# Mutating a nanobody against the UPF0102 protein J4N31_05215

The target was UPF0102 protein J4N31_05215, from a Chloroflexota bacterium.

Target sequence: MPSARSTLGTRGEALAAAHLEGLGMRIAARNYRSRYGEVDLVAHDGDTLVFVEVKTRRTSSYGTPEESVTPRKLDRLAKTAALYLQEHGLEQRPWRVDLLAIKLGKDGPSINHVRSIVERDPA

Starting nanobody, numbered sequentially along the chain: QVQLQESGGGLVQAGGSLRLSCVASGRTISEDLTVWFRQAPGKERKFVAAIDVEEKFYAESVKGRFTISRDNAKNTVHLQMNSLKPEDTAVYYCHSTDLETDESYWGKGTQVTVSS

Co-folded model of the target and the binder:
């Protein structure tokens, strides 16, 4: 049966996960949803929890080539992260939110990993 | 269970060629997103090339020199590396993702050393 998940977003998320694993991180969850929003990937970077927003687009798109996360989206990501930590008993762990911007195109994928667009140190 | 096994690495002179293979067992990878990464000594693992059912992708540093391909009859993905440079020296890792389940697998790597 052919998969309905063969989309631009699905390929971007798979590349993002591979990138994080290549950095030594371990993927703990994908597409975590809460009443506040969704986080694309959750990973362990040693003792730190990393919540990852993945943005994927083709490089031939016209318009703004870079994307920042709006303050509203940052707030929703932070609230979703806090809920994940609470549900898993991880409130005392350091954590951050990262952005992975992935462009797919004829020149091959480019990955811009912007670390710590939100961070919390529990102590 | 599921294993990826890289082969084809070795020592080669600058300007030479090598062909890497990533053979999967325990599942079929013909519809996976399969990615080659490399890790130079003391550096982070970096993207090299990727293939899925629709497209091939290349890092800028290897475009025109490296070609990724798939042999579905042998459940294998290849990386043909031409015009090798000393900066291509690294351990090369195969990574494959089942796009339906999001499960992924790493090989153990194969060493490529390019001498000047």
């Amino acid at each position: 049966m052919p998969s309905a998940r063969s989309t631009l977003g699905t390929r971007g998320e798979a590349l993002a996960a591979a990138h994080l694993e290549g950095l030594g991180m371990r993927i703990a969850a994908r597409n975590y949803r809460s009443r506040y929003g969704e986080v694309d990937l959750v990973a362990h970077d040693g003792d730190t929890l990393v919540f990852v927003e993945v943005k994927t687009r083709r490089t031939s798109s016209y318009g703004t080539p870079e994307e920042s996360v709006t303050p509203r989206k940052l707030d929703r990501l932070a609230k979703t992260a806090a809920l994940y930590l609470q549900e898993h008993g991880l409130e005392q762990r350091p954590w951050r939110v990262d952005l992975l911007a992935i462009k797919l195109g004829k020149d091959g994928p480019s990955i811009n990993h912007v670390r710590s667009i939100v961070e919390r140190d529990p102590a | 269970q599921v294993q990826l096994q890289e082969s084809g690495g070795g020592l080669v002179q600058a300007g030479g060629s090598l062909r890497l293979s990533c053979v999967a067992s325990g599942r079929t990878i013909s519809e996976d997103l399969t990615v080659w990464f490399r890790q130079a000594p003391g550096k982070e693992r970096k993207f090299v090339a990727a293939i899925d059912v629709e497209e091939k992708f290349y890092a800028e540093s290897v475009k025109g020199r490296f070609t990724i391909s798939r042999d579905n009859a042998k459940n294998t993905v290849h990386l043909q590396m031409n015009s090798l440079k000393p900066e291509d020296t690294a351990v090369y890792y195969c990574h494959s993702t089942d796009l339906e389940t999001d499960e992924s697998y790493w090989g153990k790597g194969t060493q490529v050393t390019v001498s000047s």

Every structure and binding outcome here was computed, and none comes from an assay.

## D102K

The first design changed D102 in the nanobody's CDR3. This aspartate formed a salt bridge with target R5 and lay against target R30, with a backbone hydrogen bond to it.

Predicted binding improved. Lysine kept the R30 contacts and traded the R5 bridge for one with target E13, apparently a better pairing. This design became the baseline, the best so far, on which further mutations were made.

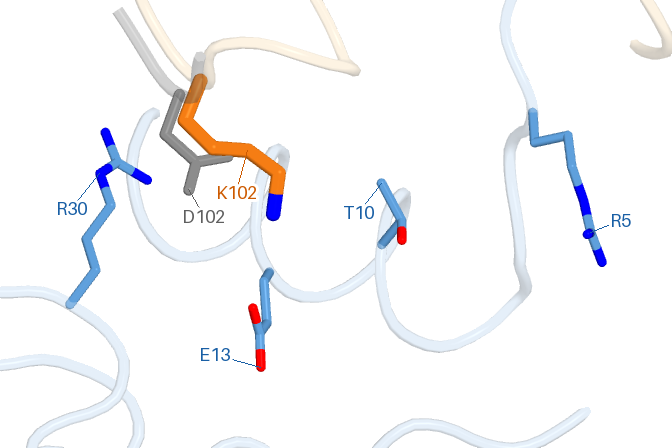
D102K beside target R5, T10, E13 and R30, with the old side chain gray, the new one orange and target residues blue. In every panel, a dashed line is a polar contact in that particular model; some don't hold up in repeat predictions, and the text doesn't count them.

## L33N

In CDR1, L33 rested against A14 and L15 on a target helix.

With asparagine there, computed binding went down sharply, and the complex could not be modelled reliably. A polar amide probably made a poor cover for that nonpolar patch.

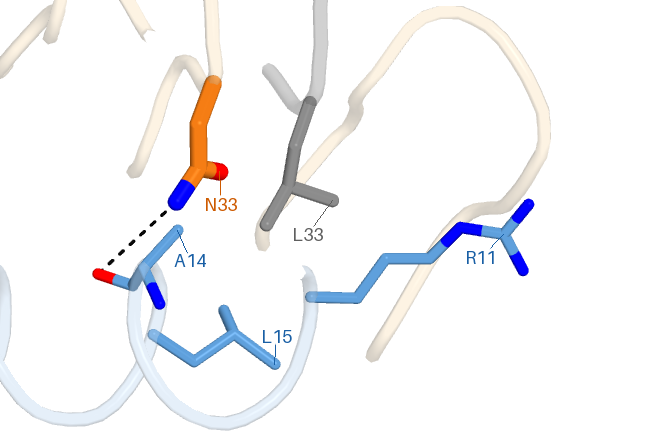
L33N with target R11, A14 and L15.

## D52E and E100L

Next came a pair. D52 in CDR2 made a salt bridge with target R11, while E100 in CDR3 only grazed target R5.

The pair came out behind in the prediction. E52 kept the bridge and added a hydrogen bond to target S6, and L100 settled against R5. These contacts did not explain the loss, and neither mutation could yet be singled out.

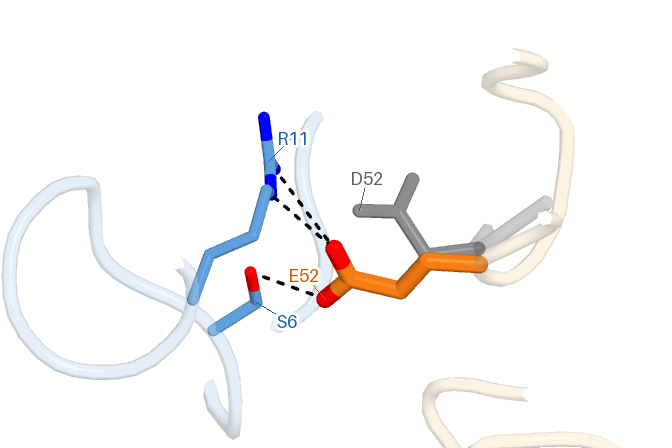
D52E with target S6 and R11.

## L99I

L99, in CDR3, leaned on target T10. This design swapped it for its isomer, isoleucine.

It was expected to be a much weaker binder, and gave no dependable binding geometry. Isoleucine is just as greasy but branches closer to the backbone, so shape was the likely problem.

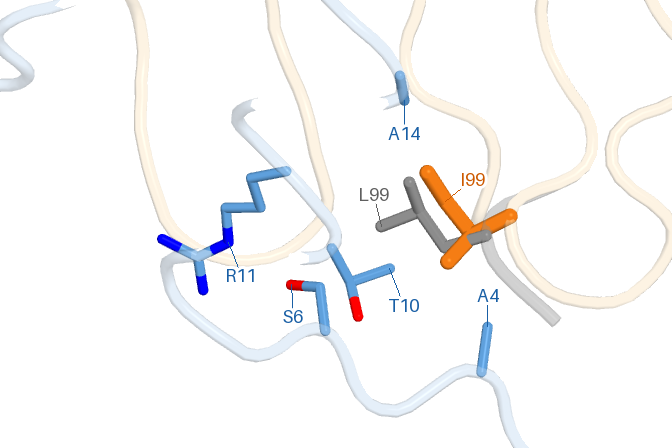
L99I with target A4, S6, T10, R11 and A14.

## K102Y

Back at nanobody position 102, tyrosine replaced the lysine that bridged to target E13 and contacted target R30.

The predicted effect was negative. Tyrosine lay against target T10, E13 and R30, hydrogen-bonded to E13 and kept the backbone bond to R30. Since lysine had now outdone both an acid and a neutral ring, its positive charge probably mattered.

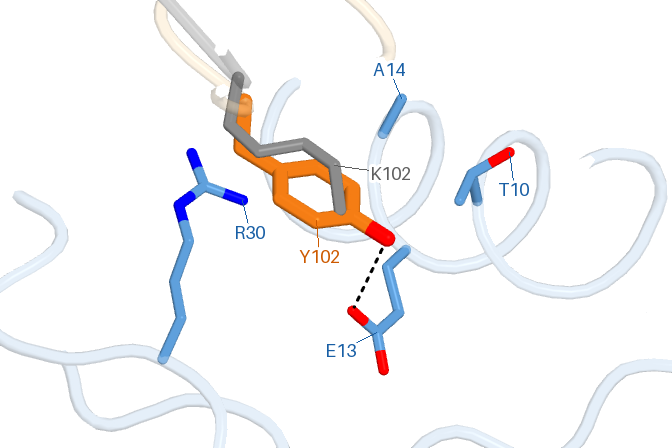
K102Y with target T10, E13, A14 and R30.

## T97S

T97 in CDR3 sat against target A14, and changing it to serine removed a methyl group.

Predicted binding was essentially unchanged. Serine only brushed A14, while the nanobody's L99 picked up a contact with target R11. The methyl seemed dispensable, but the baseline kept its threonine.

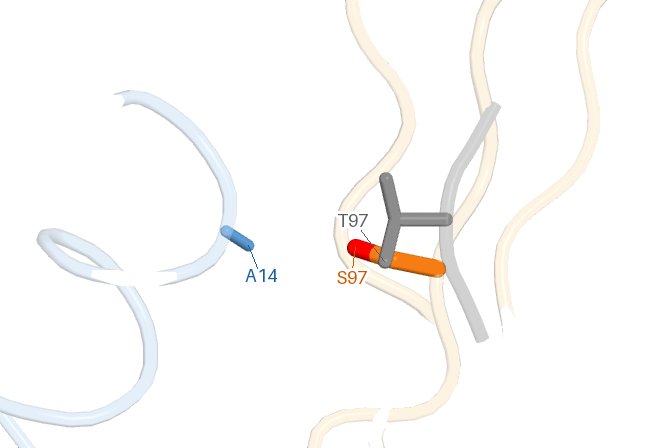
T97S with target A14.

## E31T and V35F

Both of these mutations lay in CDR1. E31 had no lasting contact with the target, and V35 touched target L15.

Computed binding went down. T31 remained unengaged, while F35 reached target A14 as well as L15. The nanobody's L33 lost its own L15 contact, although its K63 gained a hydrogen bond to the backbone of target D107. The ring may have crowded L33, but it was never tested alone.

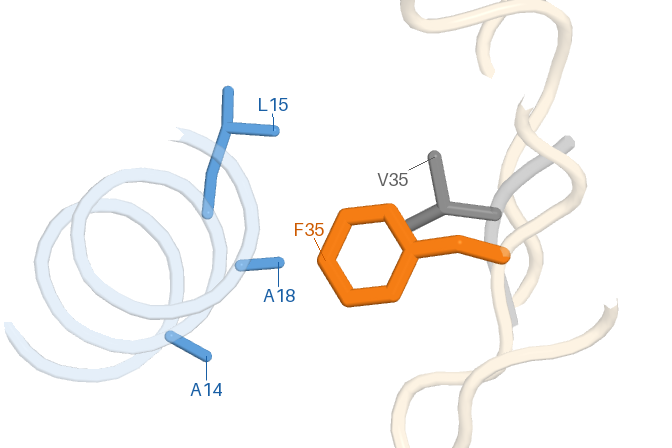
V35F with target A14, L15 and A18.

## E55W

E55 in CDR2 formed salt bridges with target R11 and R58. This design put tryptophan in its place.

Predicted binding was greatly reduced, and the nanobody's placement became uncertain. The arginines had presumably lost a charge partner and been handed a bulky ring to accommodate.

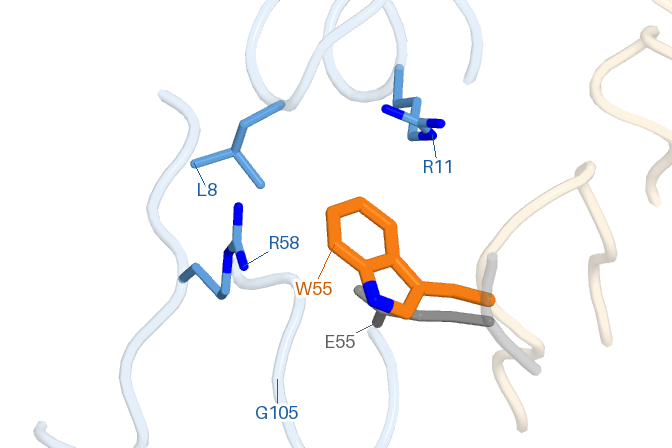
E55W with target L8, R11, R58 and G105.

## D52E

Here the nanobody's D52, partner of target R11, was lengthened to glutamate with no other mutation.

This design was expected to be a weaker binder. E52 still bridged to R11, and it touched and hydrogen-bonded to target S6. Elsewhere, nanobody E44 lost a salt bridge to target R115, and nanobody F57 lost contact with target L104. The longer acid may have shifted the whole fit, which could also account for the earlier result with E100L.

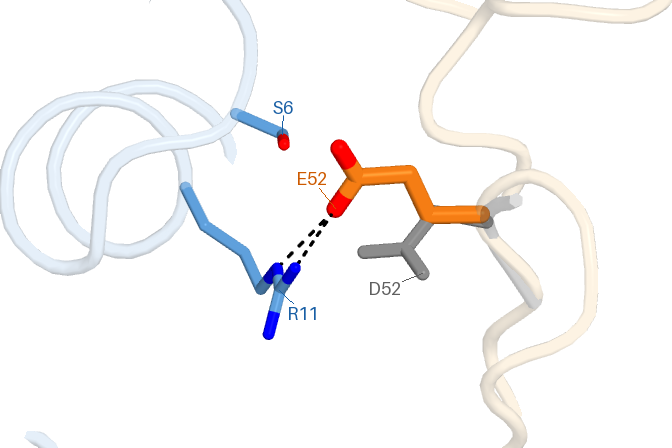
D52E with target S6 and R11.

## E55S and E100N

This design neutralized two nanobody acids: E55, which paired with target R11 and R58, and E100, which skimmed target R5.

The predicted effect was negative, with no trustworthy model of the complex. Serine is small, so bulk was an unlikely cause, and the missing charge at 55 would fit the tryptophan result too. Still, E100N could have contributed.

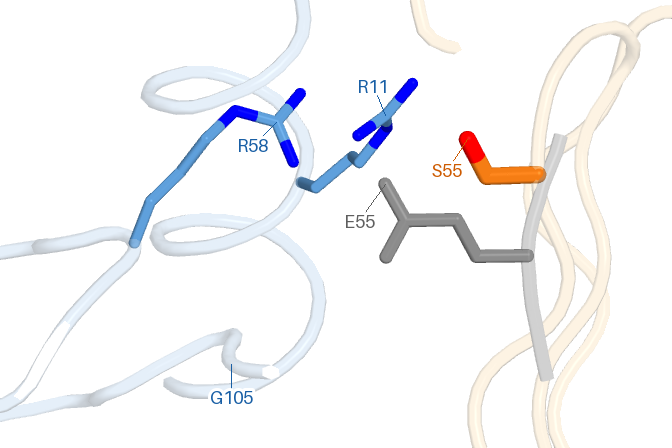
E55S with target R11, R58 and G105.

## K102L and S104L

Two CDR3 residues became leucine. K102 had engaged target E13 and R30, and S104 had hydrogen-bonded to target E21.

The design came out far behind in the prediction, and its contacts could not be read with confidence. Nonpolar side chains probably suited this charged surface poorly, though their shares of the loss could not be separated.

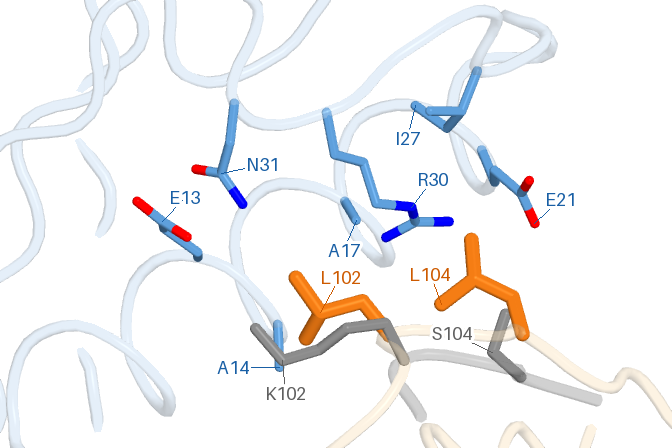
K102L and S104L with target E13, A14, A17, E21, I27, R30 and N31.

## F57E

F57 in CDR2 lay across target L104, G108 and P109. The mutation exchanged its ring for an acid.

Computed binding went down, and no reliable arrangement emerged. Glutamate likely could not replace the ring's nonpolar contact, and would be costly to bury there.

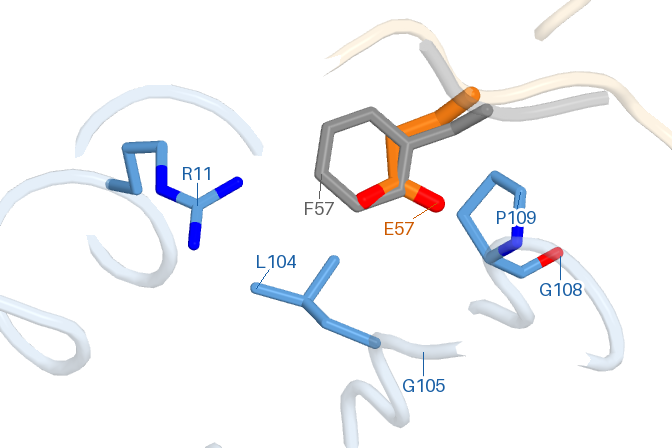
F57E with target R11, L104, G105, G108 and P109.

## L33F and E100R

This pair enlarged the nanobody's L33, which covered target A14 and L15, and reversed the charge of its E100, which lightly touched target R5.

The design was expected to be a much stronger binder. F33 kept both contacts and extended to target R11, whereas R100 found no persistent partner. Nanobody L99 gained a contact with target S6, and nanobody K102 and S104 gained hydrogen bonds to target N31 and R30, respectively. Contacts from nanobody E44 to target R115 and nanobody F57 to target P109 disappeared.

The ring may have covered the helix more fully, and the charge reversal may have helped from a distance, but neither was isolated. Both entered the baseline, joining K102.

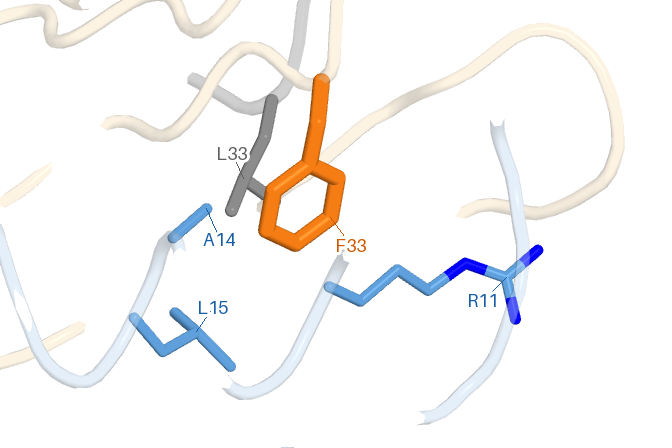
L33F with target R11, A14 and L15.

## V53E and F57Y

In this baseline, CDR2 residue V53 just reached target S6, and F57 rested on target R11 and L104. The mutations added an acid and a hydroxyl, respectively.

Predicted binding was sharply reduced. E53 made only glancing contact with target S3 and R5, while Y57 stayed on L104 and hydrogen-bonded to R11. The contacts offered no clear reason for so large a drop.

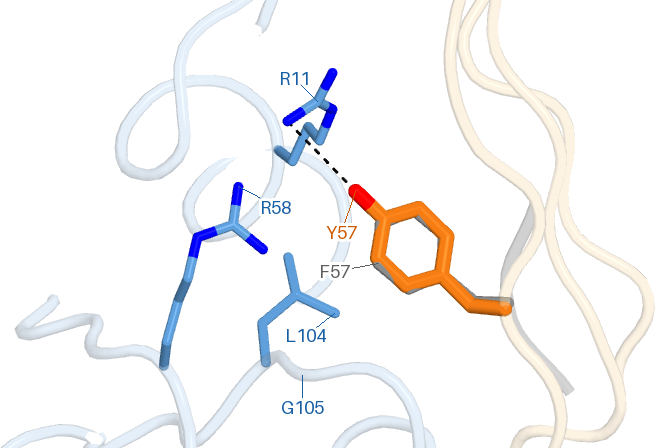
F57Y with target R11, R58, L104 and G105.

## F57Y

The next design changed only the nanobody's F57, on target R11 and L104, to tyrosine.

It came out behind in the prediction, though by less than the pair, suggesting that V53E had carried its own cost. Y57 kept both contacts and hydrogen-bonded to R11. That bond may not have repaid the cost of putting a polar group into a largely nonpolar site, in keeping with the glutamate result.

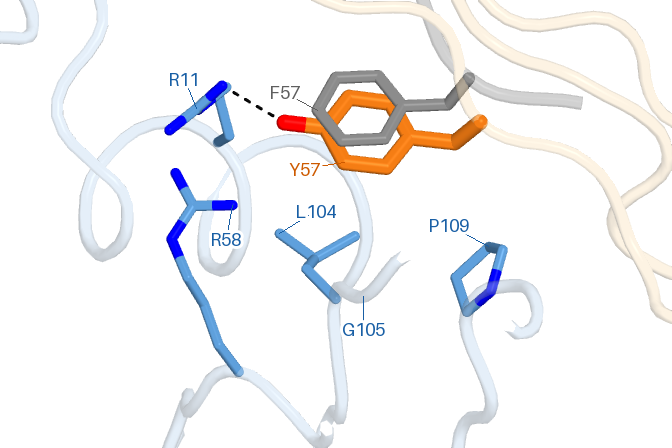
F57Y with target R11, R58, L104, G105 and P109.

## F57Y and T97S

Now the same mutation of nanobody F57, beside target R11 and L104, was combined with trimming nanobody T97, beside target A14.

Computed binding went down. Y57 hydrogen-bonded to R11 and touched target L104 and P109, S97 drew back from A14, and nanobody L99 reached R11. Nanobody E54 lost its bridge to R11, and nanobody K102 and S104 lost their hydrogen bonds to target R30. Given the single mutations, tyrosine was the likelier cause.

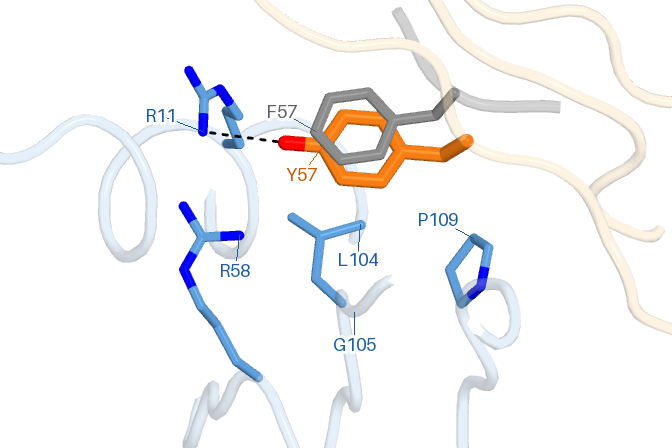
F57Y with target R11, R58, L104, G105 and P109.

## S104A

The nanobody's S104 was by now hydrogen-bonded to target R30, and alanine took away its hydroxyl.

The predicted effect was negligible, so the baseline stood. A104 hardly reached R30, and nanobody L99 gained contact with target R11. The hydrogen bond was apparently worth little, perhaps because water could replace it.

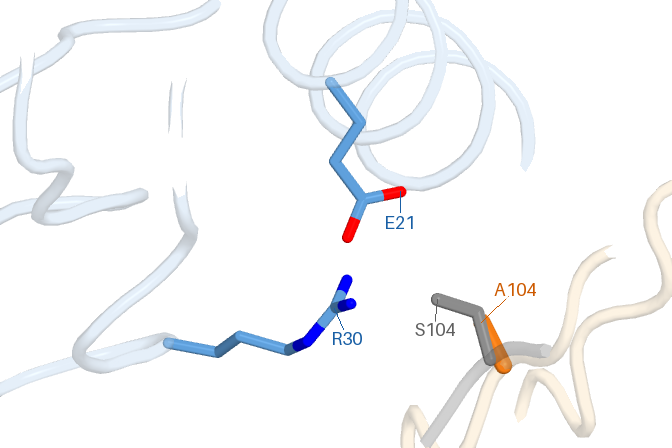
S104A with target E21 and R30.

## D98N

D98, in CDR3, made no consistent contact with the target. Asparagine kept roughly its shape and removed its charge.

Predicted binding improved, and this design became the baseline. N98 had no regular partner either. Nanobody L99 shifted from target S6 to R11, nanobody F47 left target L15, and nanobody K102 lost its backbone bond to target R30. These changes did not explain the gain, which may have come from loop shape or overall charge.

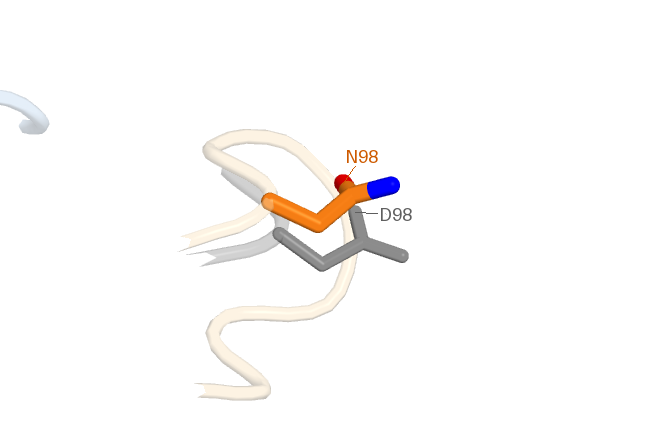
D98N, with no target residue near enough to be drawn.

## T97S and R100E

This design shortened nanobody T97, against target A14, and returned nanobody R100, which lacked a stable partner, to glutamate.

It was expected to be a weaker binder. S97 only skimmed A14, and E100 touched target A4. Nanobody E44, F47 and L99 gained contacts, but nanobody E55 lost a bridge to target K106, and the hydrogen bonds to target N31 and R30 vanished. Because T97S alone had been neutral on an earlier baseline, the restored acid was the likelier cause. Neither mutation was kept.

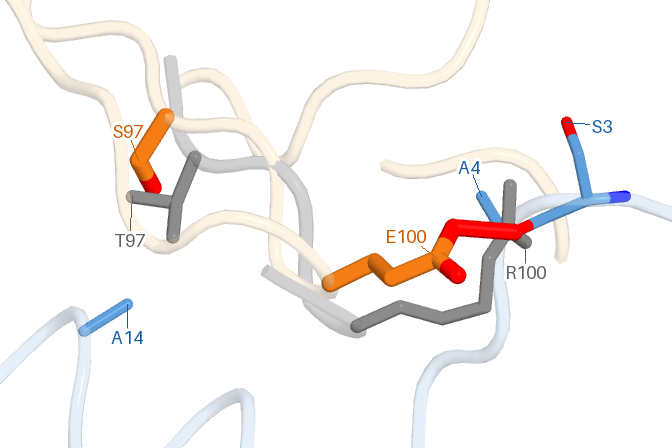
R100E and T97S with target S3, A4 and A14.

## The best design and what the target wants

The best design carried L33F, D98N, E100R and D102K. It was expected to be a much stronger binder than the starting nanobody, and its interface was modelled with confidence.

Final sequence: QVQLQESGGGLVQAGGSLRLSCVASGRTISEDFTVWFRQAPGKERKFVAAIDVEEKFYAESVKGRFTISRDNAKNTVHLQMNSLKPEDTAVYYCHSTNLRTKESYWGKGTQVTVSS

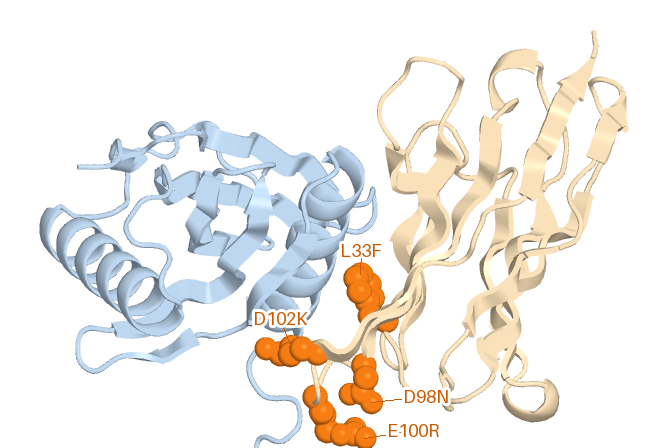
The final complex, with the target pale blue, the nanobody pale orange and side chains that differ from the start as orange spheres.

The predictions favored nonpolar cover for the target's helix, with nanobody F33 over R11, A14 and L15, and nanobody L99 against T10 and R11. Nanobody F37, H95 and W106 met target A18, though these went untested. Beside target L104, the preference was for an unmodified phenylalanine at nanobody position 57.

They also favored matched charges. Nanobody D52, E54 and E55 gathered around target R11, with E55 also reaching target R58 and K106, while nanobody K102 paired with target E13. Positions 98 and 100 in CDR3 seemed better without acids, despite making little direct contact. Serine was tolerated at nanobody position 97, and alanine at 104.

The predictions argued against polar groups at nanobody positions 33 and 57, isoleucine at 99, a longer acid at 52, and giving up the charge at 55 or 102. An extra hydrogen bond did not by itself signal better predicted binding, and the shape and charge of each side chain appeared to count for more.